# Substitutions in a minibinder against a DUF1667 domain-containing protein

Target, a DUF1667 domain-containing protein: METRQLICIGCPMGCPLTVELEGGAVIRVTGNTCPRGDAYGRKEVTDPTRIVTTTVRVRGGVLPAVSCKTRSDVPKGRIFDVVRALKDLEVPAPVAIGQVLLEDAAGTGVAVVATKNVAAQP

Starting minibinder: SSDEFEEEFEEILSDLVILMLAKGGSEEDQKKFESLVKQYQSAVRSQDIDGIEDLFDEMNELIQ

This is the structural model for those sequences.
Amino acid sequence: METRQLICIGCPMGCPLTVELEGGAVIRVTGNTCPRGDAYGRKEVTDPTRIVTTTVRVRGGVLPAVSCKTRSDVPKGRIFDVVRALKDLEVPAPVAIGQVLLEDAAGTGVAVVATKNVAAQP
Amino acid sequence: SSDEFEEEFEEILSDLVILMLAKGGSEEDQKKFESLVKQYQSAVRSQDIDGIEDLFDEMNELIQ
Repeated sequence: METRQLICIGCPMGCPLTVELEGGAVIRVTGNTCPRGDAYGRKEVTDPTRIVTTTVRVRGGVLPAVSCKTRSDVPKGRIFDVVRALKDLEVPAPVAIGQVLLEDAAGTGVAVVATKNVAAQP
Repeated sequence: SSDEFEEEFEEILSDLVILMLAKGGSEEDQKKFESLVKQYQSAVRSQDIDGIEDLFDEMNELIQ
């Protein structure tokens, strides 16, 4: 039996949760004060996902890099793959906020968009 | 590998430092950024991916 300790983010209360697993399957979630805490605990240990934030190099810009994020969640186990794929990328200035920098990050099907403007060098 | 992990995230931190230097800001913002850098480095060494991403978001807000 394996246990995981989590803080529920389903509401401002932040309930401390204990998730019990056996053979990779969730047996029980305890510590939740509402059904959302139980659902969150089950999802978080079986299918955790996150928005990925990082930088991408910019060619010919007033800054050498731009902050960016995935447009939607990616599997948590894929975050490093996404970061690595983006470090191989270089985009030409100017970069506009919201601009798609990569259509399909590391095979996740999720696009990466710029979160800041970077003007071209004069 | 753990060396590749640290290398990639340290390169991201270097980018953030450059962006913060270009942005500037109040003495309070600069001190907060410096504190976040130390926390980011600690999170990278412990391979705390959730912490790394949270700290990125905090640093990025100062750079805006």

All structures and effects on binding described here are computed predictions, not measurements.

## Design 1

Is I12D harmful or helpful?

Prediction: Harmful, apparently. Ile12, in the binder's first helix, rests against target Val83, whereas the Asp12 variant cannot be placed reliably on the target. A charge is probably costly beside this nonpolar side chain. The parent sequence, meaning the best design so far, remains the starting one.

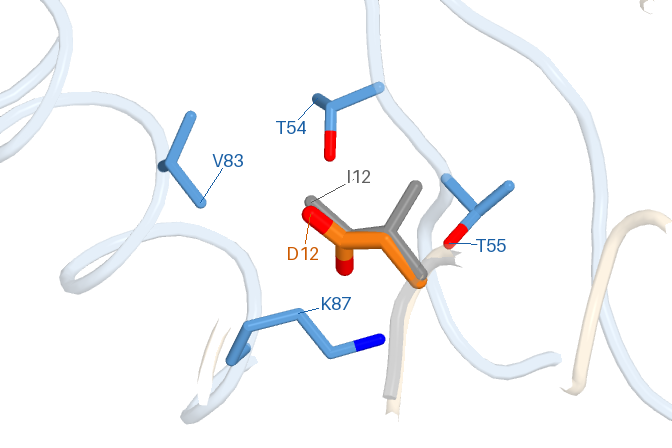
I12D overlaid on the parent's pose, with the old side chain in gray, the new one in orange, and target Thr54, Thr55, Val83 and Lys87 in blue. In every panel, a dashed line is a polar contact in that particular model; the text counts only contacts that most of the models share.

## Design 2

Does F5Y reduce the binder's affinity for the target?

Prediction: Yes, it reduces it. Binder Phe5, in helix 1, lies against target Phe80, and with tyrosine the binding mode becomes uncertain. The added hydroxyl may be hard to accommodate, through either its polarity or its extra length. Phe5 stays.

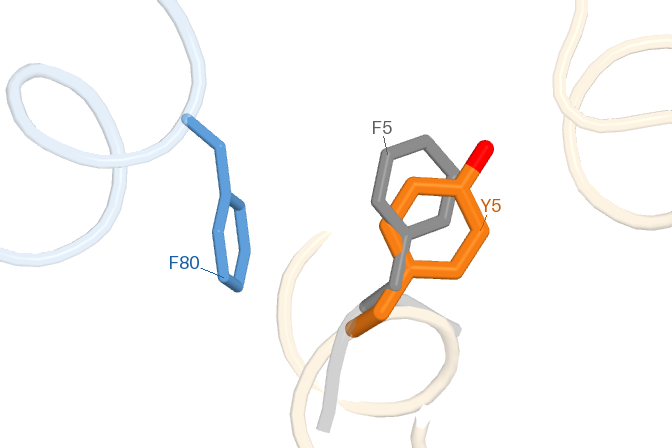
F5Y superimposed on the parent's pose beside target Phe80.

## Design 3

Does F9I leave binding intact?

Prediction: No, it impairs binding. Phe9 of binder helix 1 touches target Phe80 and Val83, but the Ile9 variant yields no trustworthy complex. Isoleucine is also hydrophobic, which suggests that this patch needs the reach or flat shape of the ring. The parent sequence is kept.

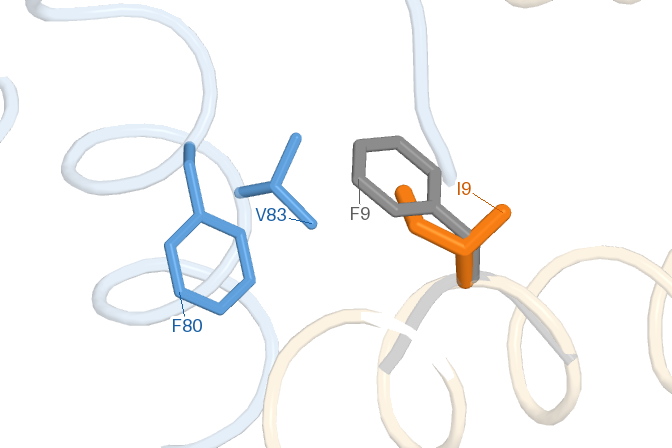
F9I laid over the parent's pose, with target Phe80 and Val83.

## Design 4

What does E53M do to binding?

Prediction: It strengthens binding greatly. In binder helix 3, Glu53 touches target Val52 and hydrogen-bonds to the backbone and side chain of Thr53. Met53 gives up those bonds and nestles among target Arg50, Val52, Thr53 and Ile79, while binder Ile12 loses touch with target Val83. A flexible, neutral side chain probably suits this partly nonpolar site better than a carboxylate, which is costly to pull out of water. E53M joins the parent sequence.

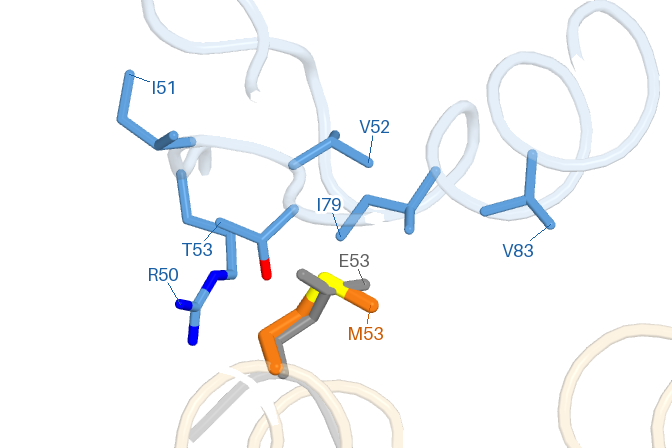
E53M among target Arg50, Val52, Thr53 and Ile79.

## Design 5

Is binding lost with E8I?

Prediction: No, binding improves. Glu8, in binder helix 1, lies against target Phe80, Arg84 and Lys87 and forms a salt bridge with that lysine. Ile8 keeps the same neighbors without the bridge, plausibly making a better partner for the ring and for the hydrocarbon stems of the basic residues. Elsewhere, binder Ile49 reaches target Phe80, and binder Asp50 loses its bridge to target Arg50. E8I is carried forward alongside E53M.

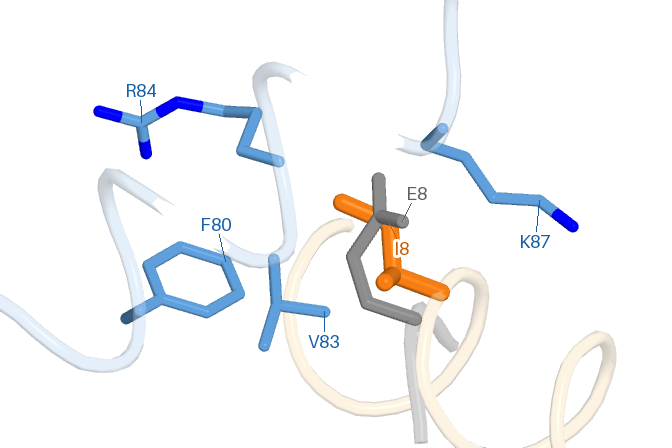
E8I with target Phe80, Val83, Arg84 and Lys87.

## Design 6

Is D15Y harmful or helpful?

Prediction: Neither, apparently. Asp15 of binder helix 1 sits against target Thr55 and Ala65, hydrogen-bonding to the threonine. Tyr15 loses the bond but extends its contact to target Arg57 and Pro64, so broader packing may offset the loss. The parent sequence keeps Asp15.

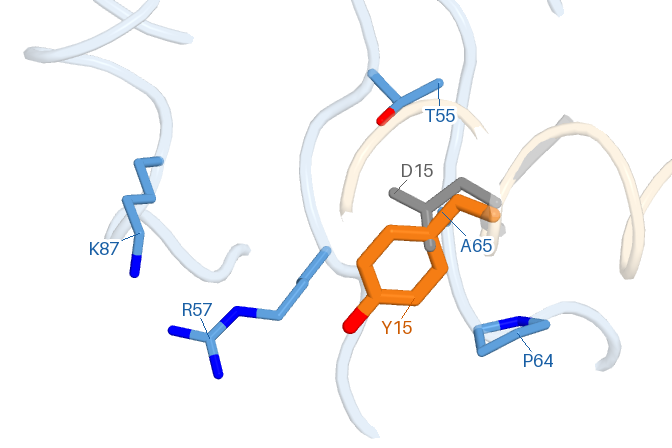
D15Y near target Thr55, Arg57, Pro64 and Ala65.

## Design 7

Does E11D reduce the binder's affinity for the target?

Prediction: No, it leaves it about as it is. Glu11, in binder helix 1, leans on target Lys87 and pairs with its charge. The shorter Asp11 does the same and adds a salt bridge to target Arg57. That extra pair may be worth little because water competes for both charges. The substitution is not retained.

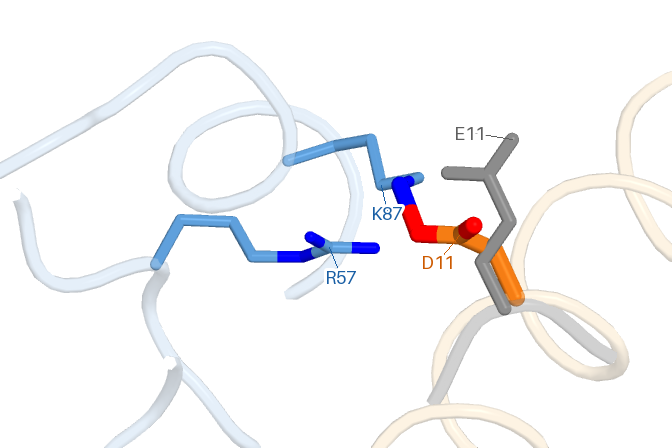
E11D alongside target Arg57 and Lys87.

## Design 8

Does F5M leave binding intact?

Prediction: Yes, essentially untouched. Met5 takes over the contact between binder helix 1 and target Phe80, although binder Ile49 slips away from that ring. Taken with F5Y, which was made in an earlier parent, this suggests that nonpolar character matters more here than aromaticity. The parent sequence is unchanged.

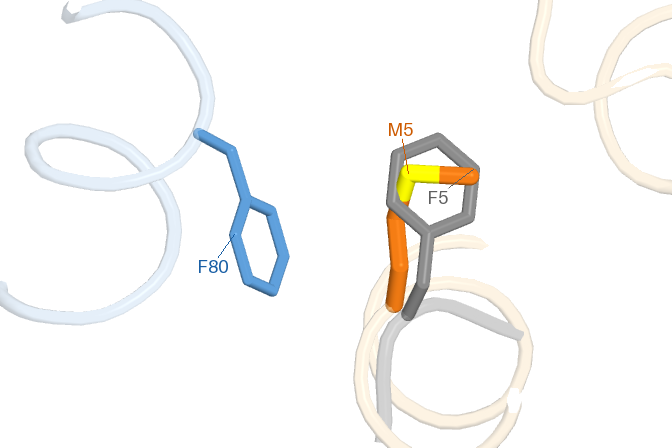
F5M next to target Phe80.

## Design 9

What does I49Y do to binding?

Prediction: It weakens binding. In binder helix 3, Ile49 and Tyr49 both meet target Ile79 and Phe80. Nearby contacts shift, however: binder Asp50 stops packing against target Lys76 and gains a salt bridge to target Arg50, while binder Asp57 loses its own. The bulkier ring may fit less well and disturb its neighbors. Ile49 stays.

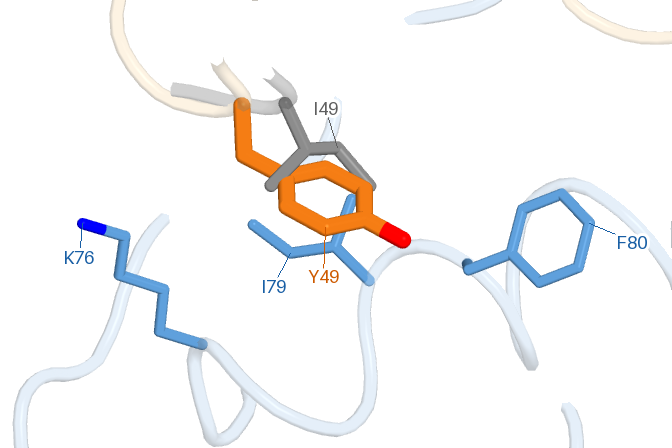
I49Y with target Lys76, Ile79 and Phe80.

## Design 10

Is binding lost with M53Q?

Prediction: No, it is preserved. Binder Met53 contacts target Arg50, Val52 and Ile79. Gln53 keeps only Ile79 of these but hydrogen-bonds to the backbone of target Thr53, and binder Asp54 and Asp57 lose their bridges to Arg50. Since glutamine is close to an uncharged glutamate, the predicted gain from E53M may owe much to removing the charge. Met53 remains in the parent sequence.

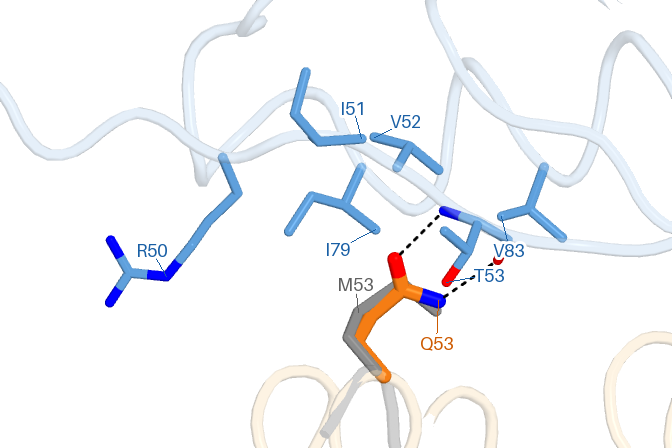
M53Q surrounded by target Arg50, Val52, Thr53 and Ile79.

## Design 11

Is D57E harmful or helpful?

Prediction: Neither, it seems. Asp57, in binder helix 3, forms a salt bridge with target Arg50 and a hydrogen bond with target Thr53. The longer Glu57 keeps only the bridge, and binder Asp50 now pairs with Arg50 too. These polar exchanges appear to balance out, and Asp57 is kept.

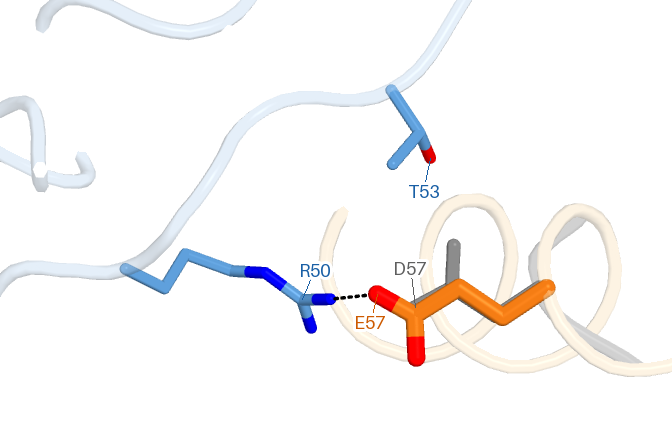
D57E beside target Arg50 and Thr53.

## Design 12

Does M53W reduce the binder's affinity for the target?

Prediction: Yes, it reduces it sharply. Binder Met53 fits against target Arg50, Val52 and Ile79, but with tryptophan no dependable binding arrangement emerges. The rigid double ring is probably too large for a site that accepts slender methionine or glutamine. The substitution is dropped.

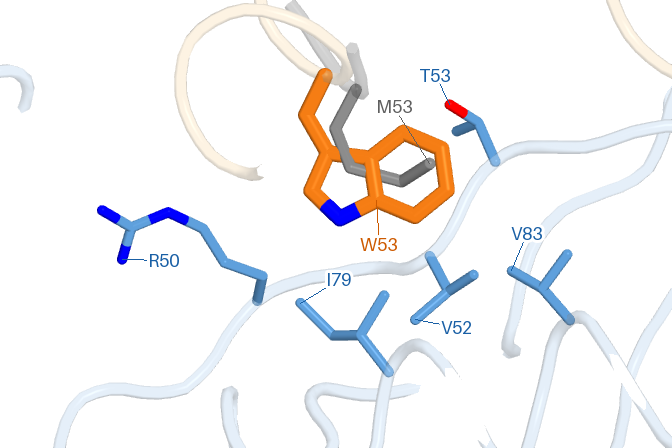
M53W with target Arg50, Val52, Thr53, Ile79 and Val83.

## Design 13

Does D54N leave binding intact?

Prediction: Yes, it is much the same. Asp54 of binder helix 3 pairs with target Arg50, whereas neutral Asn54 makes no consistent contact with the target. Some packing by binder Ile49, Asp50 and Met53 also lapses. Asp50 picks up a bridge to Arg50, however, suggesting that neighboring acids can stand in for one another. The parent sequence keeps Asp54.

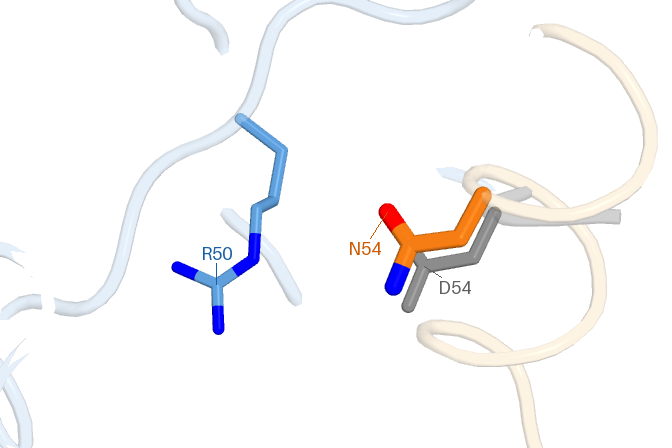
D54N near target Arg50.

## Design 14

What does F9G do to binding?

Prediction: It weakens binding severely. Glycine removes the binder ring that covers target Phe80 and Val83, leaving the binder's placement in doubt. It probably opens a gap at the interface and may also loosen helix 1. As with F9I, the result points to a need for a large nonpolar side chain, and Phe9 stays.

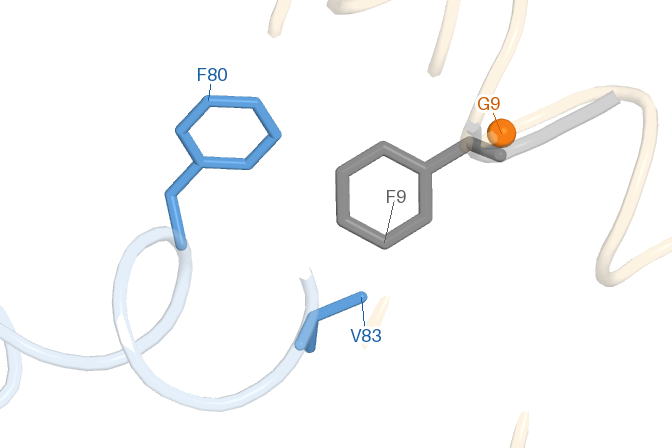
F9G overlaid on the parent's pose next to target Phe80 and Val83.

## Design 15

Is binding lost with D57V?

Prediction: No, it is preserved. Binder Val57 only grazes target Thr53, giving up the aspartate's hydrogen bond to it and its salt bridge to target Arg50. Other binder residues may compensate, as Asp50 gains a bridge and a backbone hydrogen bond to Arg50, and Met53 meets Thr53. The substitution is not carried forward.

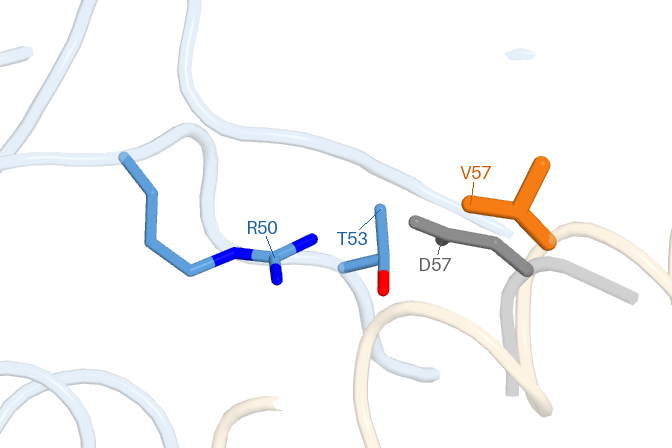
D57V alongside target Arg50 and Thr53.

## Design 16

Is M53Y harmful or helpful?

Prediction: Very harmful, apparently. Binder Tyr53 still touches target Val52 and Ile79 but trades Arg50 for Thr53. Binder Asp54 and Asp57 lose their bridges to Arg50, and binder Asp50 no longer packs against target Lys76. M53Q sheds the same bridges at no notable predicted cost, so the ring's bulk is the likelier cause, as with tryptophan. Met53 is retained.

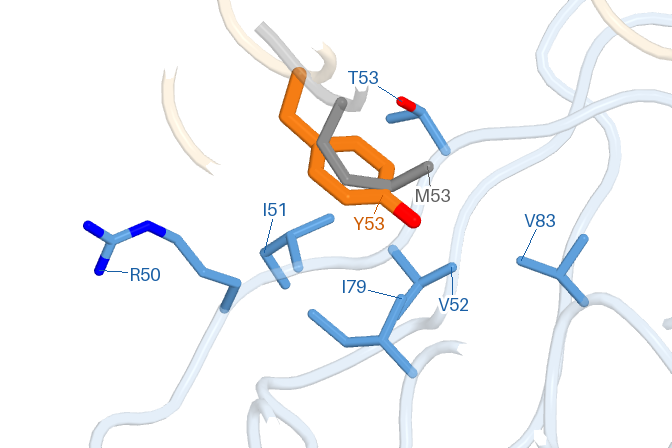
M53Y among target Arg50, Val52, Thr53 and Ile79.

## Design 17

Does F56A reduce the binder's affinity for the target?

Prediction: No, it raises it. Phe56, in binder helix 3, lies across the target strand formed by Thr53, Thr54 and Thr55. Ala56 touches only Thr53, but binder helix 1 gains contacts: Ile12 with target Thr54, Leu16 with target Thr55, and Leu19 with target Ser67. The ring may act as a wedge whose removal lets that helix settle against the strands. F56A joins the parent sequence.

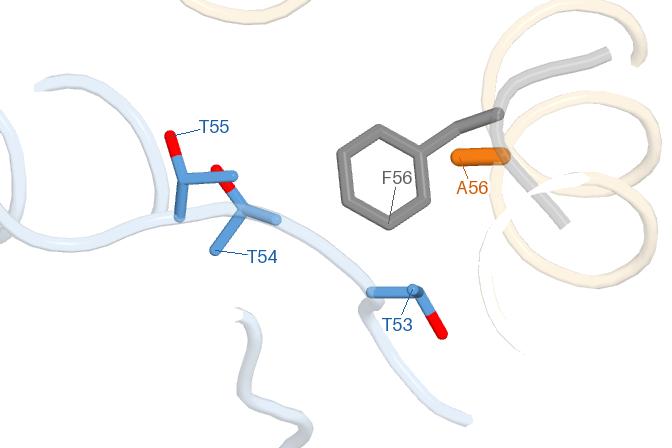
F56A facing target Thr53, Thr54 and Thr55.

## The best design and what the target wants

The best design overall is E8I/E53M/F56A. Its interface is modelled with confidence, and it is predicted to bind far better than the starting minibinder.

Its sequence: SSDEFEEIFEEILSDLVILMLAKGGSEEDQKKFESLVKQYQSAVRSQDIDGIMDLADEMNELIQ

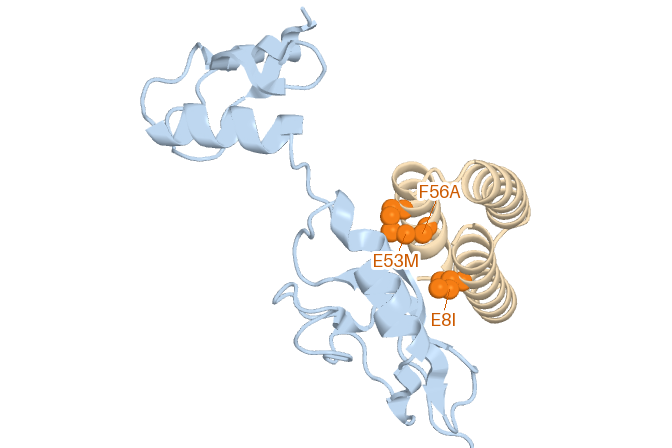
The whole final complex, with the target in pale blue, the binder in pale orange, and side chains that differ from the start as orange spheres.

Against the target's helical face, around Ile79, Phe80 and Val83, the predictions favor nonpolar side chains of the right shape. On the binder, that means phenylalanine at position 9, phenylalanine or methionine at 5, and isoleucine at 8 and 49. They disfavor shrinking Phe9 or putting tyrosine at 5 or 49.

Between target Arg50, Val52 and Ile79, the predictions favor a flexible, uncharged residue at binder position 53. Methionine and glutamine both serve, while glutamate, tyrosine and tryptophan fare far worse than methionine.

Along the target's strands, they favor small alanine over phenylalanine at binder position 56, with binder Ile12, Leu16 and Leu19 lying against the surface. Of those three, only Ile12 is varied here, and aspartate is a poor replacement.

Binder positions 11, 15, 54 and 57 each tolerate the substitutions tried, with little predicted effect from gaining or losing a salt bridge or hydrogen bond. Overall, the predictions favor close, uncharged packing, and argue against acids at nonpolar contacts and large rings where space appears tight.